# Reshaping a nanobody for a YlmC/YmxH sporulation protein

A phenylalanine on a strand, just past an acidic loop, is a landmark of this site on a YlmC/YmxH family sporulation protein from Bacillaceae. The binder is a nanobody (VHH). Every structure and binding effect here is computed, not measured.

Target sequence: MRLRDISSREVIDRSHGQKLGTPGALDVVIDETTGSIKEFVFPTSPALPFKKRQKEWSVPWDNIEQIGEDFIIIRS

Starting nanobody: QVQLQESGGGLVQPGGSLRLSCAASGFTFSDYHMSWVRQAPEKGLEWVSTISKDSGEIYYKDSVKGRFTVSRDNAKNTLYLQMNSLKPEDAAQYYCARDEYTSDGYFYDEDYLRGQGTQVTVSS

The two are predicted to dock like this:
Amino acid sequence: MRLRDISSREVIDRSHGQKLGTPGALDVVIDETTGSIKEFVFPTSPALPFKKRQKEWSVPWDNIEQIGEDFIIIRS
Amino acid sequence: QVQLQESGGGLVQPGGSLRLSCAASGFTFSDYHMSWVRQAPEKGLEWVSTISKDSGEIYYKDSVKGRFTVSRDNAKNTLYLQMNSLKPEDAAQYYCARDEYTSDGYFYDEDYLRGQGTQVTVSS
Repeated sequence: MRLRDISSREVIDRSHGQKLGTPGALDVVIDETTGSIKEFVFPTSPALPFKKRQKEWSVPWDNIEQIGEDFIIIRS
Repeated sequence: QVQLQESGGGLVQPGGSLRLSCAASGFTFSDYHMSWVRQAPEKGLEWVSTISKDSGEIYYKDSVKGRFTVSRDNAKNTLYLQMNSLKPEDAAQYYCARDEYTSDGYFYDEDYLRGQGTQVTVSS
């Protein structure tokens, strides 16, 4: 699975009951020593209707519960 | 025109069960992922469950997992939500929603909802 393949999947926060939208171009933070993924970095924060989006937002790898065919499930 | 009609709500005691239905028309139902969302008084819309178009992916909000079961019958253009072990905090207006794929990400709001919803009330 390639990082670009998941950028079009919809993010759902199952803890708070929120559909957070499609991340678009994803970035990652890597531990330089181990090569392990520490965080996913999304190009914009999830948008709410009639609210401003934040610049970037990060999701720790441990908060990603599942990457499905069409969905990314997170816990926050 | 896209139409969604929710039904099956009612008044139940804590621990009771209800089965919600959502009749869909005006679009090819089997092409779309579907969700249940709910709204309690003085609260925003809350996502409850999503089922993919072929039922291959099913997800629940943590607080309802194990108690609620989403399903769909693509031949009947109908989405279902079986709600067991109902709690007072589940009381809300329940809506079904066709998942709209966007790159911007939206919470469901009144402009996104197509039906009138169906009321679920839980009281002793």

Numbering runs sequentially along each chain, without an antibody scheme, and residues belong to the binder unless marked as the target's. Each candidate is compared with the parent sequence, meaning the best design so far. The starting nanobody has no reliable placement on the target.

## 1. T50Y

Can I order T50Y without worrying about losing binding?

Prediction: No, binding likely drops. This CDR2 swap replaces a small threonine with a bulky aromatic. Neither version docks convincingly, so contacts cannot explain the loss.

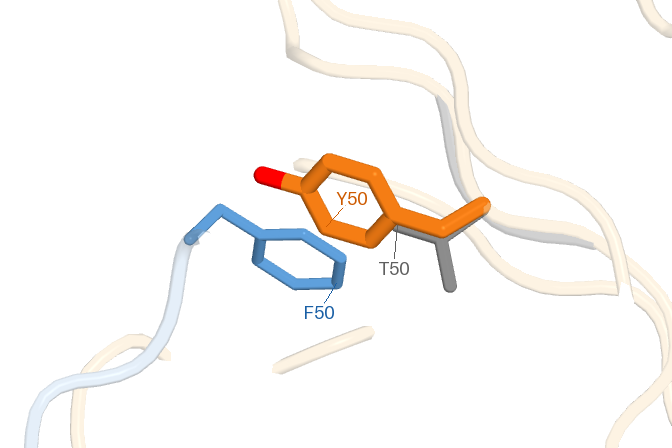
T50Y near target F50, with the old binder laid onto the new pose; close-ups show the old side chain gray, the new orange and target residues blue. Only one of the repeated predictions is pictured each time, with dashes for its possible hydrogen bonds; some don't hold up in repeat predictions, and the text doesn't count them.

## 2. E57S+Y59L

Is the E57S+Y59L variant a stronger binder?

Prediction: No, it's a weaker binder. CDR2 gives up a negative charge and an aromatic ring. The placement remains uncertain, as does the cause.

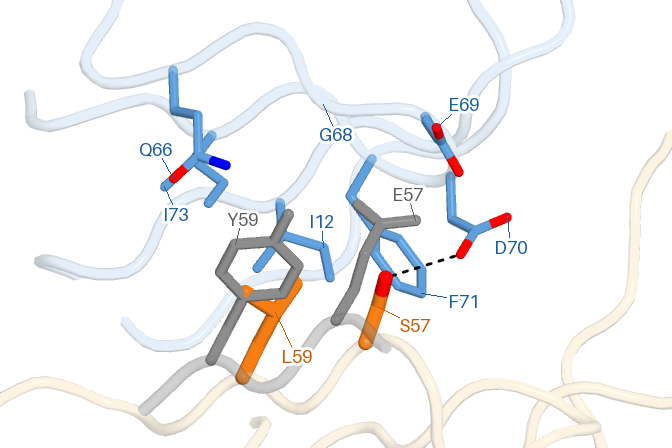
E57S+Y59L with target I12, Q66, E69, D70, F71 and I73.

## 3. T50V+Y59E

Does T50V+Y59E improve binding to the target?

Prediction: No, it makes binding worse. In CDR2, valine removes a hydroxyl and glutamate replaces a ring with a charge. There is still no dependable pose to interpret, and the starting nanobody remains the parent sequence.

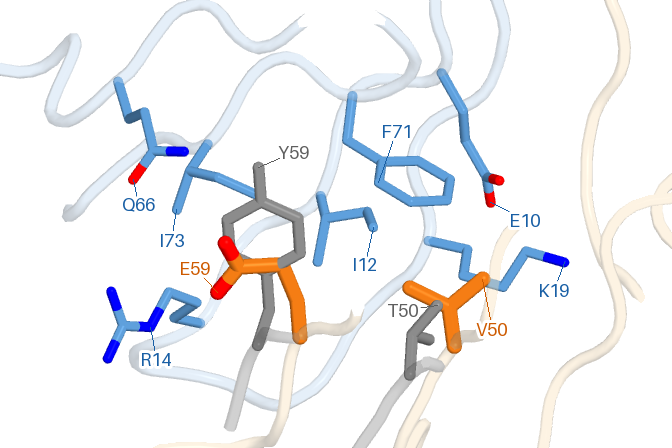
T50V+Y59E with target I12, R14, K19, Q66 and F71.

## 4. Y106F+D109N

Does Y106F+D109N confer improved recognition of the target?

Prediction: Yes, recognition improves. A well-defined pose appears. In CDR3, F106 nestles among target V11, L20, G21, T22, P23, F42, T44 and W57, and its backbone hydrogen-bonds to that of target T22. N109 makes no lasting contact. This largely nonpolar pocket plausibly prefers a ring without tyrosine's hydroxyl, although the two swaps are not separated here. Both carry forward.

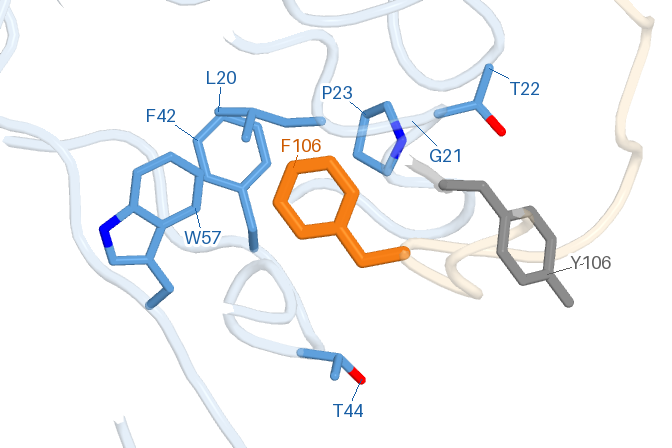
Y106F with target L20, T22, P23, F42 and W57, the old binder laid onto the new pose.

## 5. S52W

Can I order S52W without worrying about losing binding?

Prediction: No, binding likely drops sharply. S52 in CDR2 only grazes target F71, and with tryptophan there the pose becomes unreliable. There is probably too little room for so large a side chain.

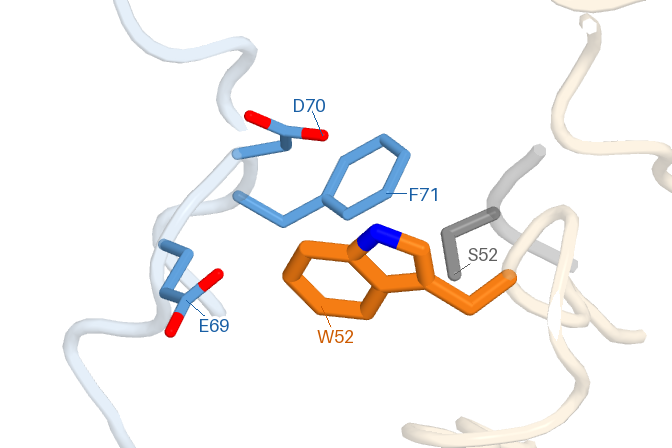
S52W with target E69, D70 and F71.

## 6. H33M+F106Q

Is the H33M+F106Q variant a stronger binder?

Prediction: No, it's a much weaker binder. In the parent sequence, H33 in CDR1 rests against target D70 and F71 and hydrogen-bonds to the aspartate, while F106 fills the pocket. The candidate has no clear placement. Methionine lacks histidine's polar ring and glutamine is a poor match for nonpolar walls, so either swap could be responsible.

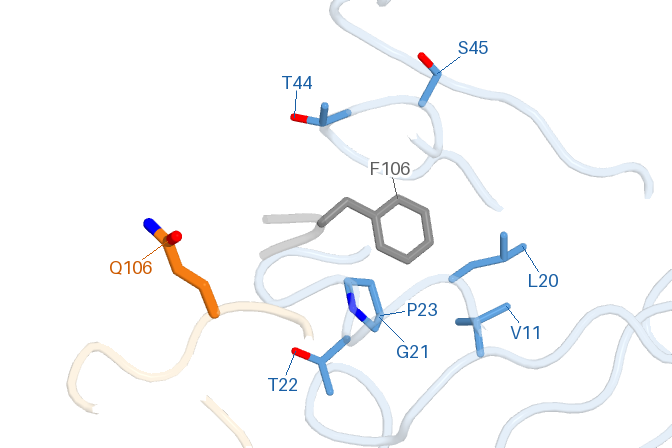
F106Q laid onto the earlier pose, with target V11, L20, T22 and P23.

## 7. F107G

Does F107G improve binding to the target?

Prediction: Yes. F107 in CDR3 has no stable partner, whereas G107 forms backbone hydrogen bonds with target L20 and A47. Y108 gains a hydrogen bond to target R53. F106 shifts its packing from target T44 to P43 and gains a backbone hydrogen bond with that threonine. Glycine's small size and flexibility probably let the loop lie closer. The swap is kept.

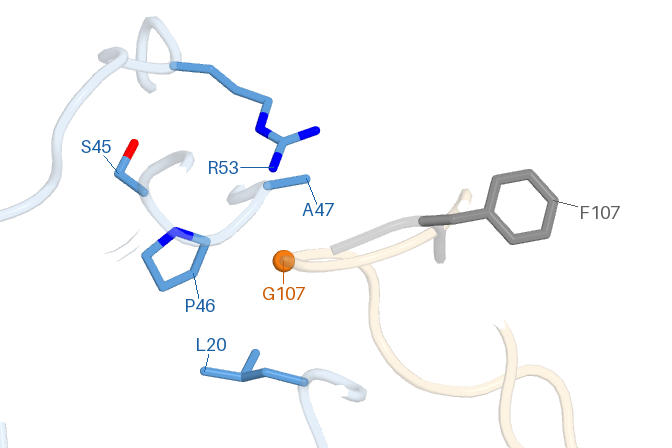
F107G with target L20, P46, A47 and R53, the old binder laid onto the new pose.

## 8. G56S+N109D

Does G56S+N109D confer improved recognition of the target?

Prediction: No; recognition is essentially unaffected. Position 56 in CDR2 engages nothing consistently in either form. N109 brushes target Q18 and K19, while D109 hydrogen-bonds to that glutamine without evident net benefit. The parent sequence stays.

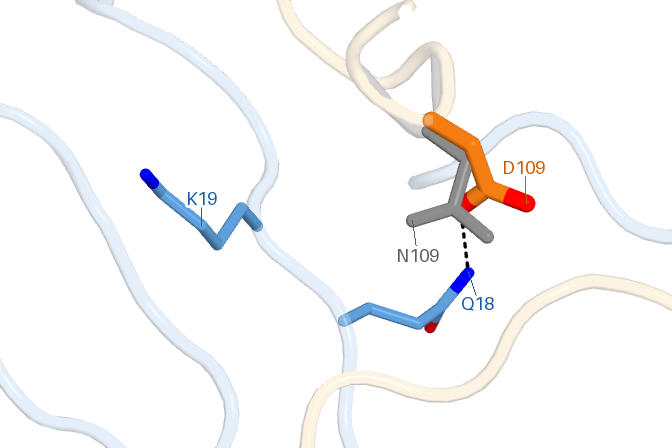
N109D with target Q18 and K19.

## 9. T50N+D99G

Can I order T50N+D99G without worrying about losing binding?

Prediction: No, binding likely drops. N50 leans on target F71 as threonine does. D99 in CDR3 forms a salt bridge with target K19, despite sitting near the like charge of target E10; glycine hardly reaches either. H33 also moves from target D70 to E10. The lost bridge may matter, but so may the more polar residue at 50.

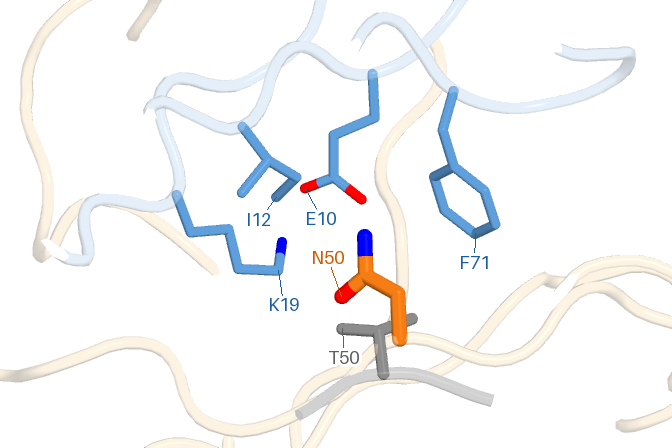
T50N with target E10, I12, K19 and F71.

## 10. G105A+F106M

Is the G105A+F106M variant a stronger binder?

Prediction: No, it's a weaker binder. G105 only skims target L20, while A105 gains a backbone hydrogen bond with target T22. However, M106 covers less of the pocket than the ring does, meeting target L20, F42 and W57. The bonds from G107 to target A47 and from Y108 to target R53 disappear, suggesting a less well seated CDR3.

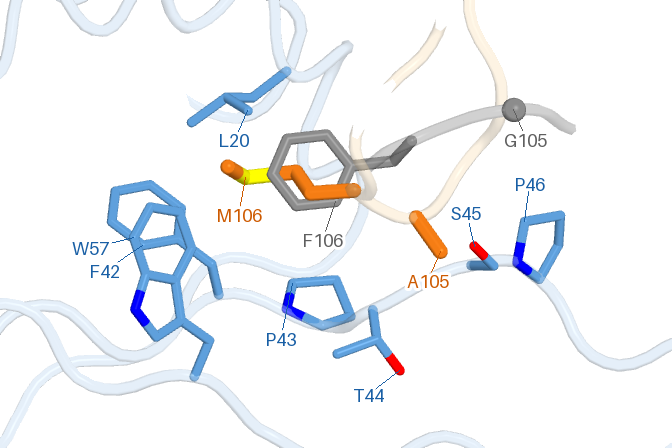
G105A+F106M with target L20, F42, P43 and W57.

## 11. D54S+F106Y

Does D54S+F106Y improve binding to the target?

Prediction: No, it makes binding far worse. Position 54 in CDR2 has no regular contact before or after. Y106 retains only target T22 and P23 from the pocket, and G107 loses its bond to target A47. Together with candidate 4, this suggests the pocket resists a hydroxyl, though both comparisons include a second swap.

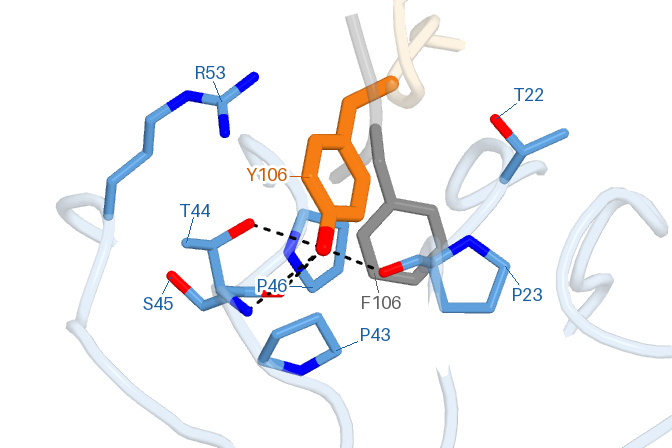
F106Y with target T22, P23, P43, T44 and R53.

## 12. D99P+Y108F

Does D99P+Y108F confer improved recognition of the target?

Prediction: No, recognition worsens greatly. The swaps remove the charge that pairs with target K19 and the hydroxyl of a tyrosine that bonds to target R53. Proline may also distort CDR3. No trustworthy pose remains to distinguish these explanations.

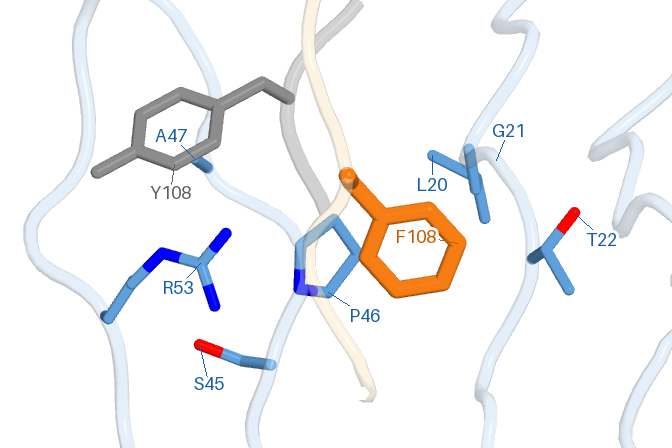
Y108F with target L20, P46, A47 and R53.

## 13. T102S+Y108L

Can I order T102S+Y108L without worrying about losing binding?

Prediction: Yes, binding should hold steady. In CDR3, S102 lightly meets target G21 and T22, where threonine has no firm contact. L108 still lies against target R53, but loses tyrosine's hydrogen bond to it and the contact with target A47. Those interactions appear dispensable here. The parent sequence is unchanged.

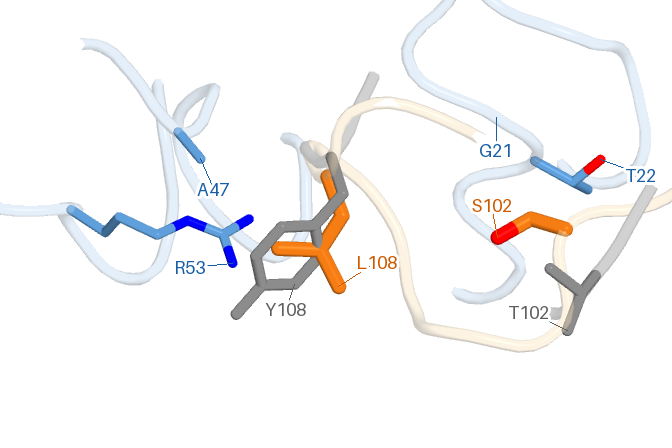
T102S+Y108L with target G21, T22, A47 and R53.

## 14. E57H+S103L

Is the E57H+S103L variant a stronger binder?

Prediction: No, it's a far weaker binder. E57 in CDR2 lies along target G68, E69 and F71, and hydrogen-bonds to the backbone of target E69 and D70 despite their negative charges. S103 in CDR3 has no persistent contact. The candidate no longer docks clearly, perhaps because histidine cannot reproduce glutamate's grip, though leucine could also disturb CDR3.

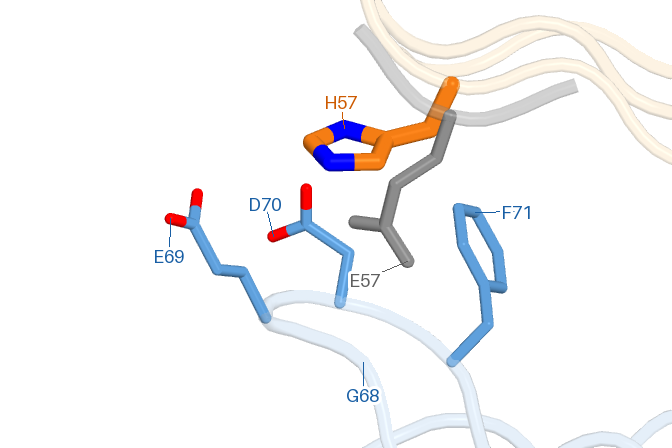
E57H with target G68, E69, D70 and F71.

## 15. E57N+Y101H

Does E57N+Y101H improve binding to the target?

Prediction: No, it makes binding worse. The shorter, neutral N57 loses the backbone bonds and scarcely reaches target E69. In CDR3, Y101 grazes target E10 and T22, and H101 only the former. Glutamate's hydrogen bonds seem to outweigh the nearby repulsion, although that swap is not tested alone.

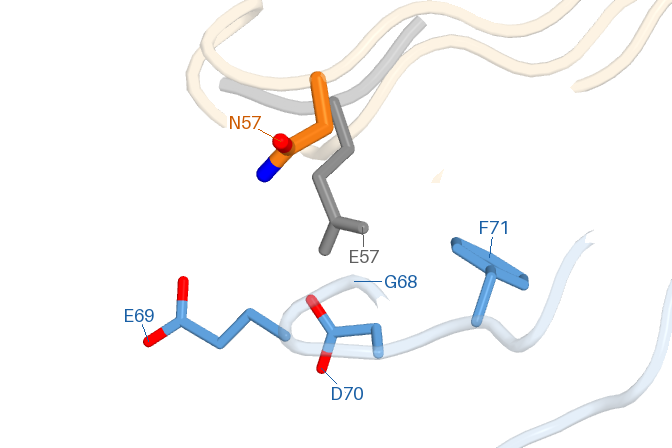
E57N with target G68, E69, D70 and F71.

## 16. T50I+D111W

Does T50I+D111W confer improved recognition of the target?

Prediction: Yes, recognition improves. I50 keeps the contact with target F71 and adds target I12. In CDR3, W111 lies against target K19, whereas D111 has no settled partner. That lysine loses contact with framework W47 but gains a backbone hydrogen bond with E100. Both swaps plausibly help by covering nonpolar surface, including lysine's hydrocarbon stem, and both carry forward.

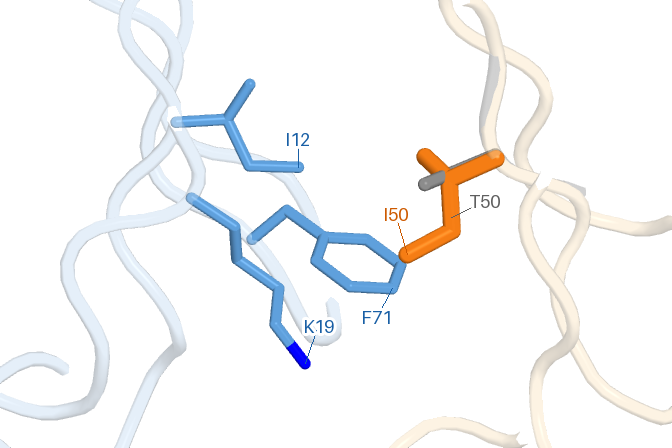
T50I with target I12, K19 and F71.

## 17. G56S+D104L

Can I order G56S+D104L without worrying about losing binding?

Prediction: Yes, binding should improve. Neither position 56 in CDR2 nor 104 in CDR3 holds the target, before or after. F106 regains its backbone hydrogen bond with target T44, but the contacts do not otherwise explain the gain. Both swaps join the parent sequence.

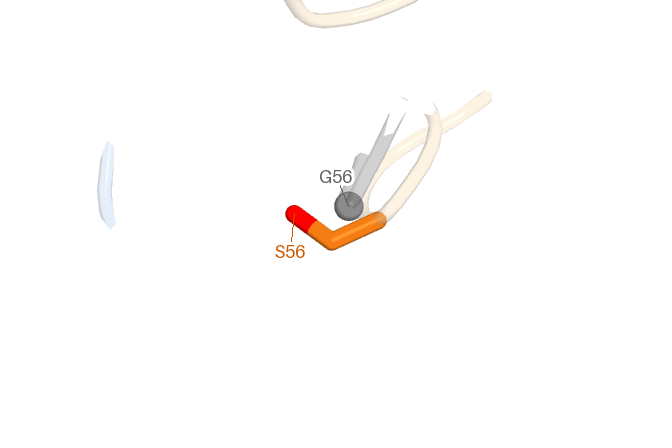
G56S, with no target residue close enough to be drawn.

## 18. F106Q+G107K

Is the F106Q+G107K variant a stronger binder?

Prediction: No, it's a weaker binder. Q106 leaves the pocket and merely brushes target A47 and R53. K107 loses glycine's backbone bonds and only skims target A47. New contacts, from T102 to target T22 and from L104 to target L20, apparently fail to compensate. The parent sequence stays.

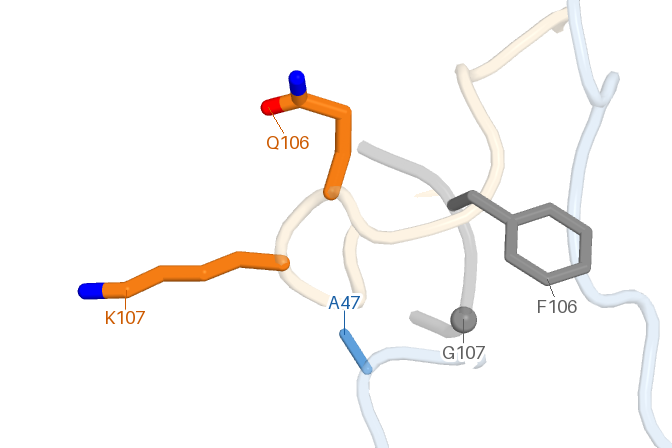
F106Q+G107K with target A47, the old binder laid onto the new pose.

## What does this target want from a binder?

The best design is candidate 17, which carries T50I+G56S+D104L+Y106F+F107G+D109N+D111W. It has a confidently modelled interface and is predicted to bind far better than the starting nanobody.

Final sequence: QVQLQESGGGLVQPGGSLRLSCAASGFTFSDYHMSWVRQAPEKGLEWVSIISKDSSEIYYKDSVKGRFTVSRDNAKNTLYLQMNSLKPEDAAQYYCARDEYTSLGFGYNEWYLRGQGTQVTVSS

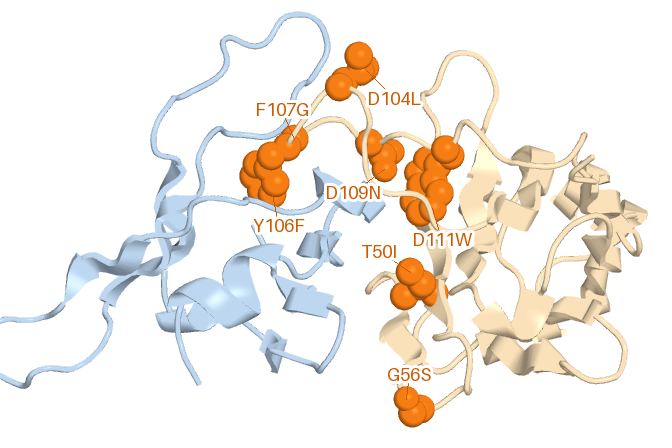
The final complex, with the target pale blue, the binder pale orange and side chains that differ from the start as orange spheres.

In CDR3, the predictions favor phenylalanine at 106 for the pocket around target L20, P23 and F42, followed by glycine at 107 for close backbone pairing. Position 108 appears to accept tyrosine or leucine against target R53. An acidic D99 and an aromatic W111 suit the charge and stem of target K19.

Around target F71, they favor histidine at 33, nonpolar isoleucine at 50, a small residue at 52 and a glutamate at 57 that reaches the acidic loop's backbone. Y59 adds packing there. The framework also contributes, though untested by swaps: W47 rests on target I12, R14, G17 and Q18, and D62 forms salt bridges with target R14 and R75.

The predictions argue against tryptophan at 52 and tyrosine at 50. They also disfavor tyrosine, glutamine or methionine at 106 and the loss of E57 or D99, although those lessons come from paired swaps. A like charge nearby is not enough reason to remove an acidic side chain that already makes a salt bridge or hydrogen bonds to the target's backbone.